# Antibody substitutions against ethanolamine utilization protein

Target, ethanolamine utilization protein from Paraburkholderia: MEGAAVDVRFDSTHLFLDMSDGRAVSFPLDWFPVLQAATAAEREHLAISMDHQQLVWPEIDEDVNVPALLSFQSENAARSCDSPEGDFPASPPST

Starting antibody Fv, numbered sequentially along each chain: VH: EVKLVESGGGLGQPGGSLRLSCATSGFTFDDDRFNWARQPPGKALEWLGFIKQSGPIVTTEYSASVKGRFTISRDNSQGILYLQMNTLRAEDSATYYCARKEKFRGTYWGQGTSVTVSS VL: DVLMTQTPLSLPVSLGDQASISCRFSQSLLSPGLSLLLEWYLQKSGQSPKLLIYKASNRASGVPDRFSGSGSGTDFTLKISRVEAEDLGVYYCFQRFEGPYTFGGGTKLEIK

Predicted complex (target, then binder):
Amino acid sequence: MEGAAVDVRFDSTHLFLDMSDGRAVSFPLDWFPVLQAATAAEREHLAISMDHQQLVWPEIDEDVNVPALLSFQSENAARSCDSPEGDFPASPPST
Amino acid sequence: EVKLVESGGGLGQPGGSLRLSCATSGFTFDDDRFNWARQPPGKALEWLGFIKQSGPIVTTEYSASVKGRFTISRDNSQGILYLQMNTLRAEDSATYYCARKEKFRGTYWGQGTSVTVSS
Amino acid sequence: DVLMTQTPLSLPVSLGDQASISCRFSQSLLSPGLSLLLEWYLQKSGQSPKLLIYKASNRASGVPDRFSGSGSGTDFTLKISRVEAEDLGVYYCFQRFEGPYTFGGGTKLEIK
Repeated sequence: MEGAAVDVRFDSTHLFLDMSDGRAVSFPLDWFPVLQAATAAEREHLAISMDHQQLVWPEIDEDVNVPALLSFQSENAARSCDSPEGDFPASPPST
Repeated sequence: EVKLVESGGGLGQPGGSLRLSCATSGFTFDDDRFNWARQPPGKALEWLGFIKQSGPIVTTEYSASVKGRFTISRDNSQGILYLQMNTLRAEDSATYYCARKEKFRGTYWGQGTSVTVSS
Repeated sequence: DVLMTQTPLSLPVSLGDQASISCRFSQSLLSPGLSLLLEWYLQKSGQSPKLLIYKASNRASGVPDRFSGSGSGTDFTLKISRVEAEDLGVYYCFQRFEGPYTFGGGTKLEIK
């Protein structure tokens, strides 16, 4: 499985994905409020789904879909490092 | 008090479309996971999919039975979830539920809205 | 995909009996924590489902202590120590550790 997440690391401001192809990809930790509020021990109790596409922290009831996260970052790499608030993908307009 | 109210059910035609809504209240509509499920008359519950938001990331996932035909979306400003049901089939006839997973406390379900897809 | 089998499909009881419902997966969970993403629901006739057990063994708010959940790996059990009339309905296990998520086929708890 090329590009599968194999580990997660944290510092005070970022989450880092370690990928099976040797890449490390970082994301702002404030995108993950549950992980940001968690203790170091809780963050370490990670499980990886059988298809290697989800990272799961059952003790804090949180999960991360790796393809969705990578797809979002890829789309935003072409735009710029603008403020993250208010740029969320929106629901379809009501009709 | 947490409330979820489904609406938009009714009679549909095979190959047609319906849009279901789930009005939510009693909680902050932000970093949460919402599910859609259905139950055909006299049959078991079936999970259909979820929508989850975490910061700017919105993730959806679907069961094989509806993937490619149904779309889950959300309007954060109105606190409404949607299920867009395209290419309807007779086997889509069911009561449809929305449900919110509350972290550490369980799941809140709506009362359901009925969909009938006539032959 | 993870195959999930719920047994029995129908469980006739007398009031006061102990009841036991099983949910089994085709594969062992890869990590010990994944068993915490198993839930049990009760659906009474004409009602929406209600959560009984989350994290495999934790009772939801307002659920009587005659309900208990247990298990790990591939085998999970819901027990009712003394069945009361209000316990009748259809029980479902639900897994959230692997997408797509799935309900078990249901167990109808009914009077003999």

All structures and outcomes here are computed predictions, unconfirmed by experiment.

## Light Leu30Phe

Problem: How does an aromatic ring fare at this CDR-L1 position?

Solution: The design scores level with the starting antibody, which remains the current lead. Phenylalanine packs against target Met50 as leucine did, so either hydrophobic side chain seems adequate.

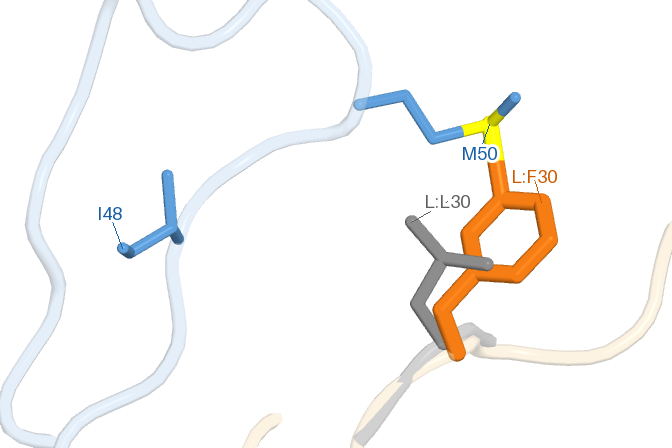
Light Leu30Phe near target Ile48 and Met50, with the old side chain gray, the new one orange and target residues blue. Throughout, dashed lines are the polar contacts of just the one model drawn; only those that persist from model to model count as bonds in the text.

## Light Ser31His + Glu98Asp

Problem: What follows from a larger CDR-L1 residue and a shorter CDR-L3 acid?

Solution: This pair scores below the current lead. Position 31 stays marginal. Light Asp98 loses glutamate's packing and hydrogen bond with target Met50 yet remains near the like-charged target Asp51, a plausible cost, though neither substitution is tested alone.

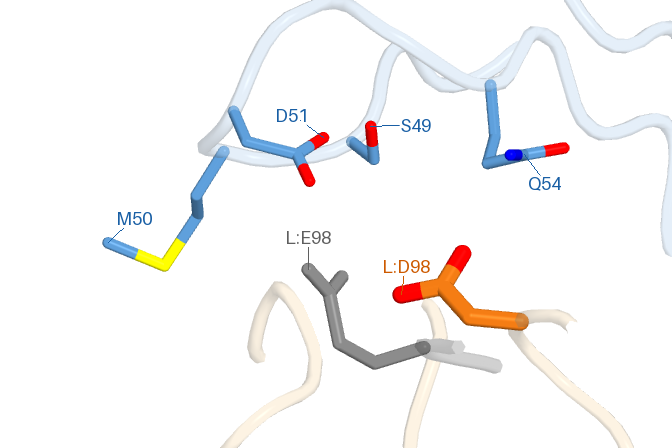
Light Glu98Asp near target Met50, Asp51 and Gln54.

## Heavy Lys103Arg + light Gly33Lys

Problem: Do arginine in CDR-H3 and lysine in CDR-L1 suit this target?

Solution: The design scores above the current lead and replaces it. Heavy Arg103 keeps lysine's packing on target Val34 and adds Asp61, although heavy Lys101 loses its salt bridge there. Light Lys33 only grazes target His45, Pro58 and Glu59. Added positive charge may suit this acidic surface, but the credit cannot be divided.

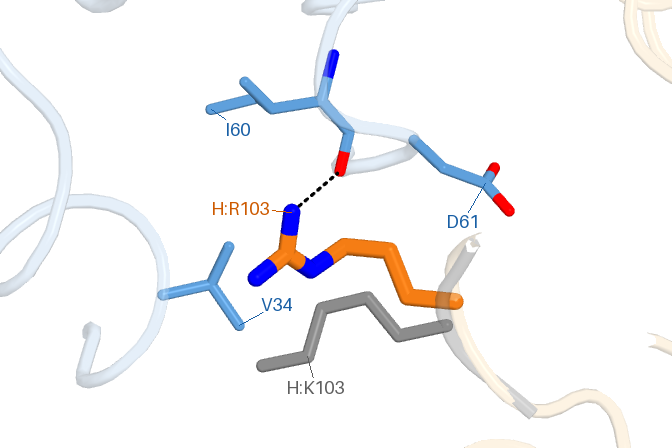
Heavy Lys103Arg near target Val34, Ile60 and Asp61.

## Heavy Arg33His + light Glu98Arg

Problem: What happens with histidine in CDR-H1 and a reversed charge in CDR-L3?

Solution: The result scores far below the current lead. Heavy His33 loses arginine's salt bridge to target Asp63. Light Arg98 gives up the hold on target Met50 and merely brushes Asp51, despite their opposite charges. Either loss could matter.

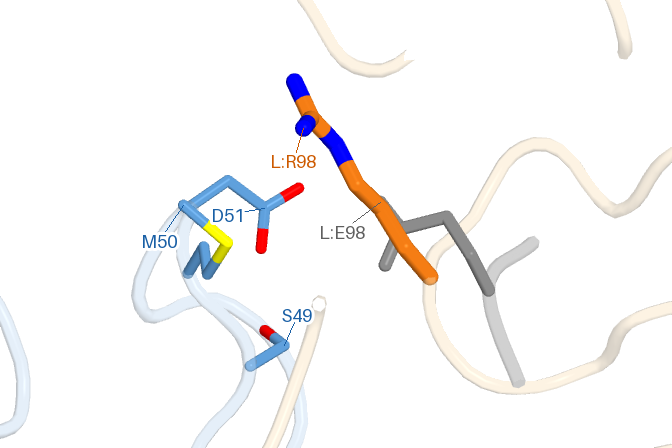
Light Glu98Arg near target Ser49, Met50 and Asp51.

## Heavy Arg33His + light Glu98His

Problem: How does histidine at both positions compare?

Solution: It too scores far below the current lead. The shorter, mostly neutral histidines hardly reach target Asp63 and Met50. Heavy Arg33His is common to both large drops, but both designs also remove light Glu98, so the cause stays unresolved.

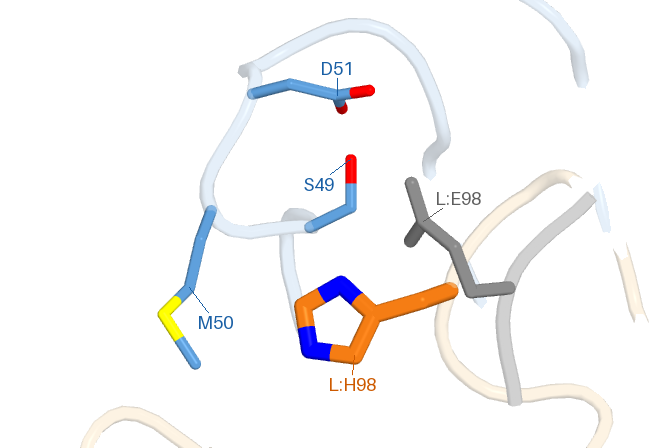
Light Glu98His near target Ser49, Met50 and Asp51.

## Heavy Phe104Gly

Problem: What does removing this CDR-H3 ring do?

Solution: The design scores about even with the current lead, which stays. Phenylalanine's packing on target Ile60 and Asp61 disappears, suggesting that the ring contributes little.

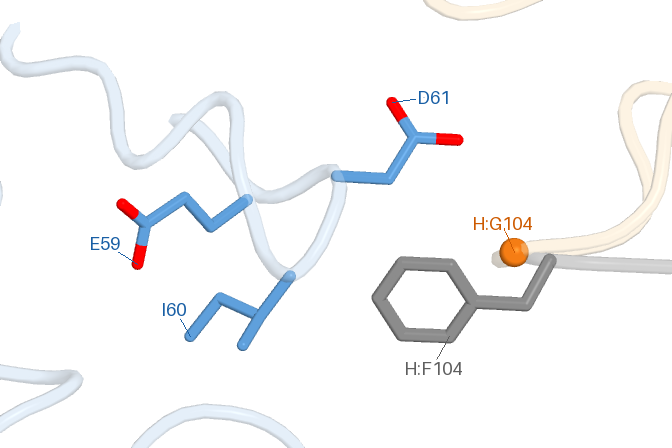
Heavy Phe104Gly near target Glu59, Ile60 and Asp61.

## Light Lys33Leu

Problem: How does a hydrophobic side chain compare with lysine here in CDR-L1?

Solution: Leucine scores above the current lead and is carried forward. Where lysine only skimmed the surface, it packs against target His45, Leu46, Ala47, Pro58 and Glu59. Heavy Lys101 also regains its salt bridge to target Asp61. This patch appears to reward nonpolar packing over charge.

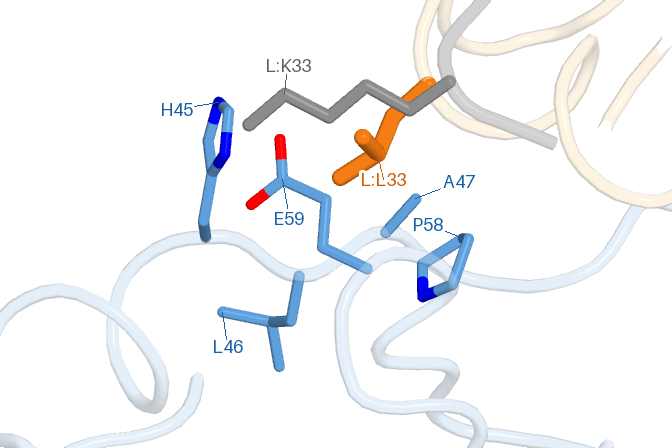
Light Lys33Leu near target His45, Leu46, Ala47, Pro58 and Glu59.

## Light Leu34Ala

Problem: What happens when the next CDR-L1 residue shrinks?

Solution: Alanine scores below the current lead. Leucine lies along target Ala47, Ile48, Ser49 and Met50, whereas a methyl group makes no lasting contact and probably leaves that stretch uncovered.

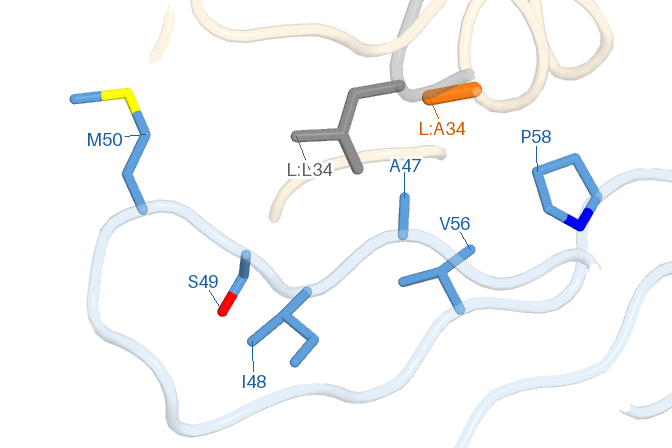
Light Leu34Ala near target Ala47, Ile48, Ser49 and Met50.

## Heavy Pro56Glu

Problem: What does an acid do in place of this CDR-H2 proline?

Solution: The design roughly ties with the current lead and is not kept. Glutamate retains proline's packing on target Phe72 but loses Trp31. Heavy Arg103 gains a hydrogen bond to the target Ile60 backbone, which may compensate.

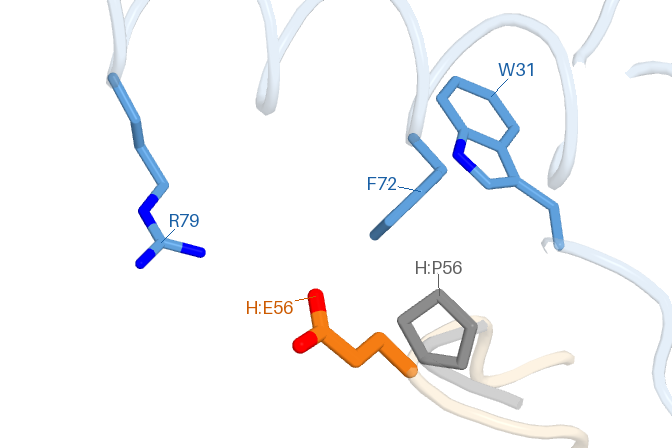
Heavy Pro56Glu near target Trp31, Phe72 and Arg79.

## Heavy Lys101His + light Leu29Val

Problem: How do shorter side chains fare in CDR-H3 and CDR-L1?

Solution: Together they score below the current lead. Heavy His101 trades the salt bridge with target Asp61 for a hydrogen bond and packing. Light Val29 still meets target Met50, but light Leu30 and Leu34 no longer do. Weaker charge pairing or looser packing could be responsible.

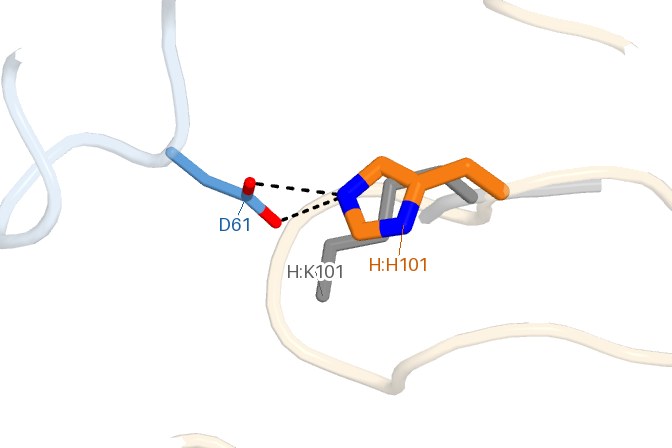
Heavy Lys101His near target Asp61.

## Heavy Gly55Met + light Gly99Lys

Problem: What comes of replacing glycines in CDR-H2 and CDR-L3?

Solution: The design scores below the current lead. Heavy Met55, like glycine, scarcely meets target Trp31. Light Lys99 packs on target Gln54 but loses glycine's backbone hydrogen bond to Asp51. The antibody also shifts on the target, perhaps because one or both loops depend on glycine's flexibility.

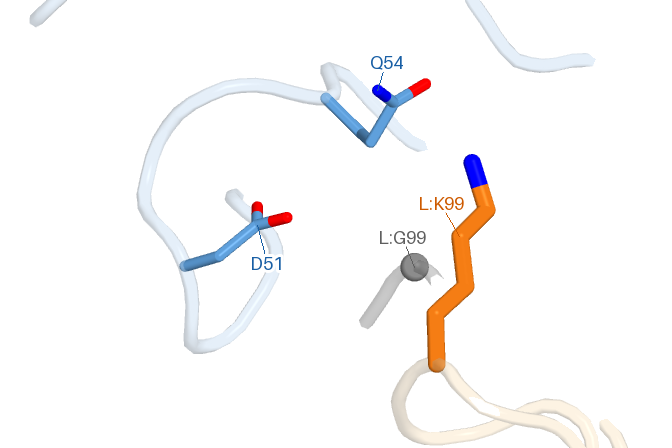
Light Gly99Lys near target Asp51 and Gln54.

## Light Leu34Trp

Problem: How does a bulky ring fare at this CDR-L1 site?

Solution: Tryptophan scores below the current lead. It keeps target Ala47, Ile48 and Ser49 but misses Met50, which also loses light Phe25 and Leu29. Shape seems to matter more than bulk.

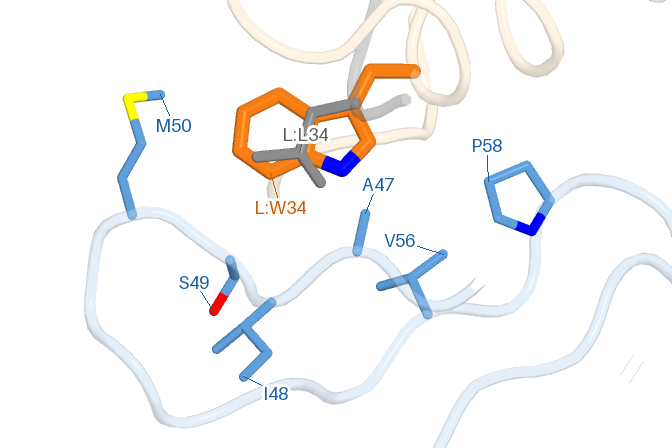
Light Leu34Trp near target Ala47, Ile48, Ser49 and Met50.

## Heavy Asp31Ile + light Leu37Ile

Problem: What does isoleucine do in both CDR-H1 and CDR-L1?

Solution: The pair scores below the current lead. Heavy position 31 loses a faint contact with target Pro33. Light Ile37, branching nearer the backbone, keeps target Pro58 but loses Val56. Heavy Lys52 also moves its salt bridge from target Glu62 to Asp63, so no single cause stands out.

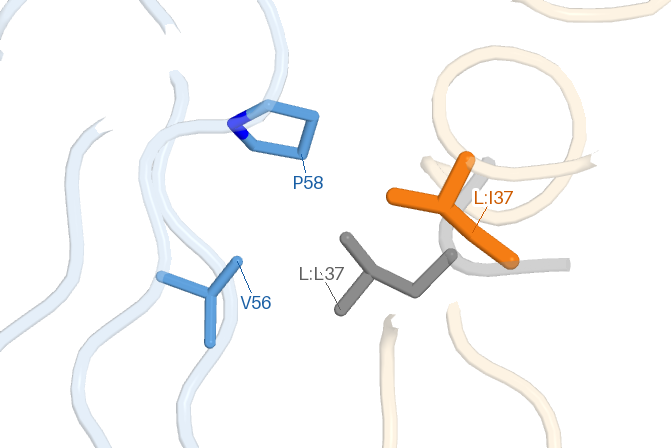
Light Leu37Ile near target Val56 and Pro58.

## Heavy Lys52His

Problem: How does histidine compare with this CDR-H2 lysine?

Solution: It scores much the same as the current lead, which stands. The salt bridge to target Glu62 goes, while the hydrogen bond to the Asp63 backbone survives. Heavy Ser54 now hydrogen-bonds to target Glu62 and heavy Ile57 packs on target Ala68 and Leu69, possibly offsetting the loss.

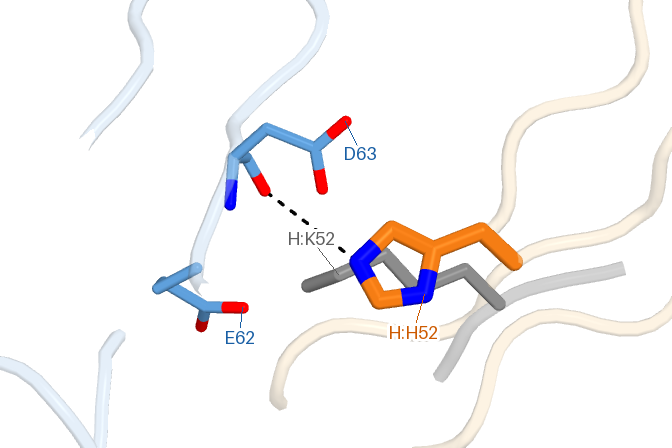
Heavy Lys52His near target Glu62 and Asp63.

## Light Leu29Ile + Tyr101Val

Problem: What follows from beta-branched residues in CDR-L1 and CDR-L3?

Solution: This design scores below the current lead. Light Ile29 still packs on target Met50, but light Phe25 and Leu30 lose it. Light Val101 cannot make tyrosine's hydrogen bond to target Gln54. Both changes may contribute.

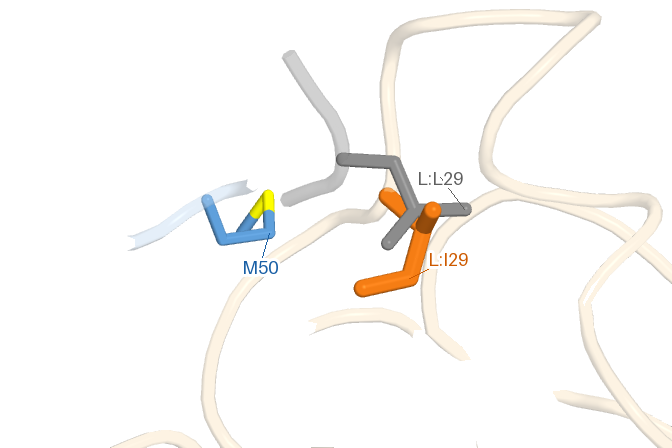
Light Leu29Ile near target Met50.

## Light Leu34Met

Problem: How does a flexible side chain of similar size fare here in CDR-L1?

Solution: Methionine scores below the current lead. It keeps target Ala47 and reaches Val56, but leaves Ile48, Ser49 and Met50. Alanine, tryptophan and methionine all lose Met50, suggesting that leucine's shape best fits this stretch.

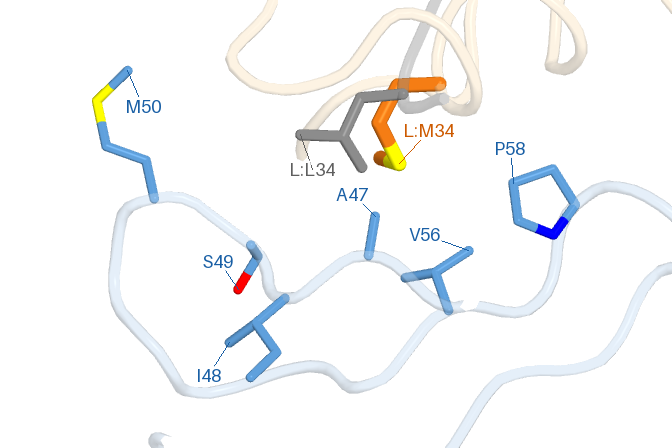
Light Leu34Met near target Ala47, Ile48, Ser49, Met50 and Val56.

## Heavy Lys103Arg + light Gly33Leu

The best design overall carries these two substitutions and scores above the start, with a moderately confident predicted interface.

Final sequence: VH: EVKLVESGGGLGQPGGSLRLSCATSGFTFDDDRFNWARQPPGKALEWLGFIKQSGPIVTTEYSASVKGRFTISRDNSQGILYLQMNTLRAEDSATYYCARKERFRGTYWGQGTSVTVSS VL: DVLMTQTPLSLPVSLGDQASISCRFSQSLLSPLLSLLLEWYLQKSGQSPKLLIYKASNRASGVPDRFSGSGSGTDFTLKISRVEAEDLGVYYCFQRFEGPYTFGGGTKLEIK

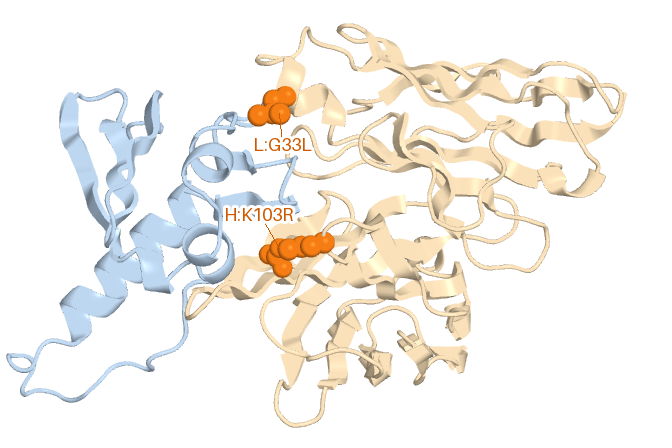
The whole final complex, with the target pale blue, the antibody pale orange and side chains that differ from the start as orange spheres.

## What this target wants

The predictions favor hydrophobic CDR-L1 side chains against the target's His45 to Met50 loop and Pro58. Leucine is preferred at light 33 and 34, the positions with the clearest single-substitution evidence. Light Phe25, Leu29 and Leu30 surround target Met50, while light Leu37 covers target Val56 and Pro58.

They also favor long, basic side chains at the acidic strand: heavy Lys101 and light Arg96 at target Asp61, heavy Arg103 at Glu62, and heavy Arg33 at Asp63. Heavy Ile57 packs on target Trp31 and Phe72. Light 30 and heavy 52, 56 and 104 tolerate the replacements tried, without gain.

The predictions argue against alanine, tryptophan or methionine at light 34. Evidence from paired substitutions also counsels against replacing heavy Arg33 or light Glu98, Gly99 and Tyr101, and against loosening the packing around target Met50.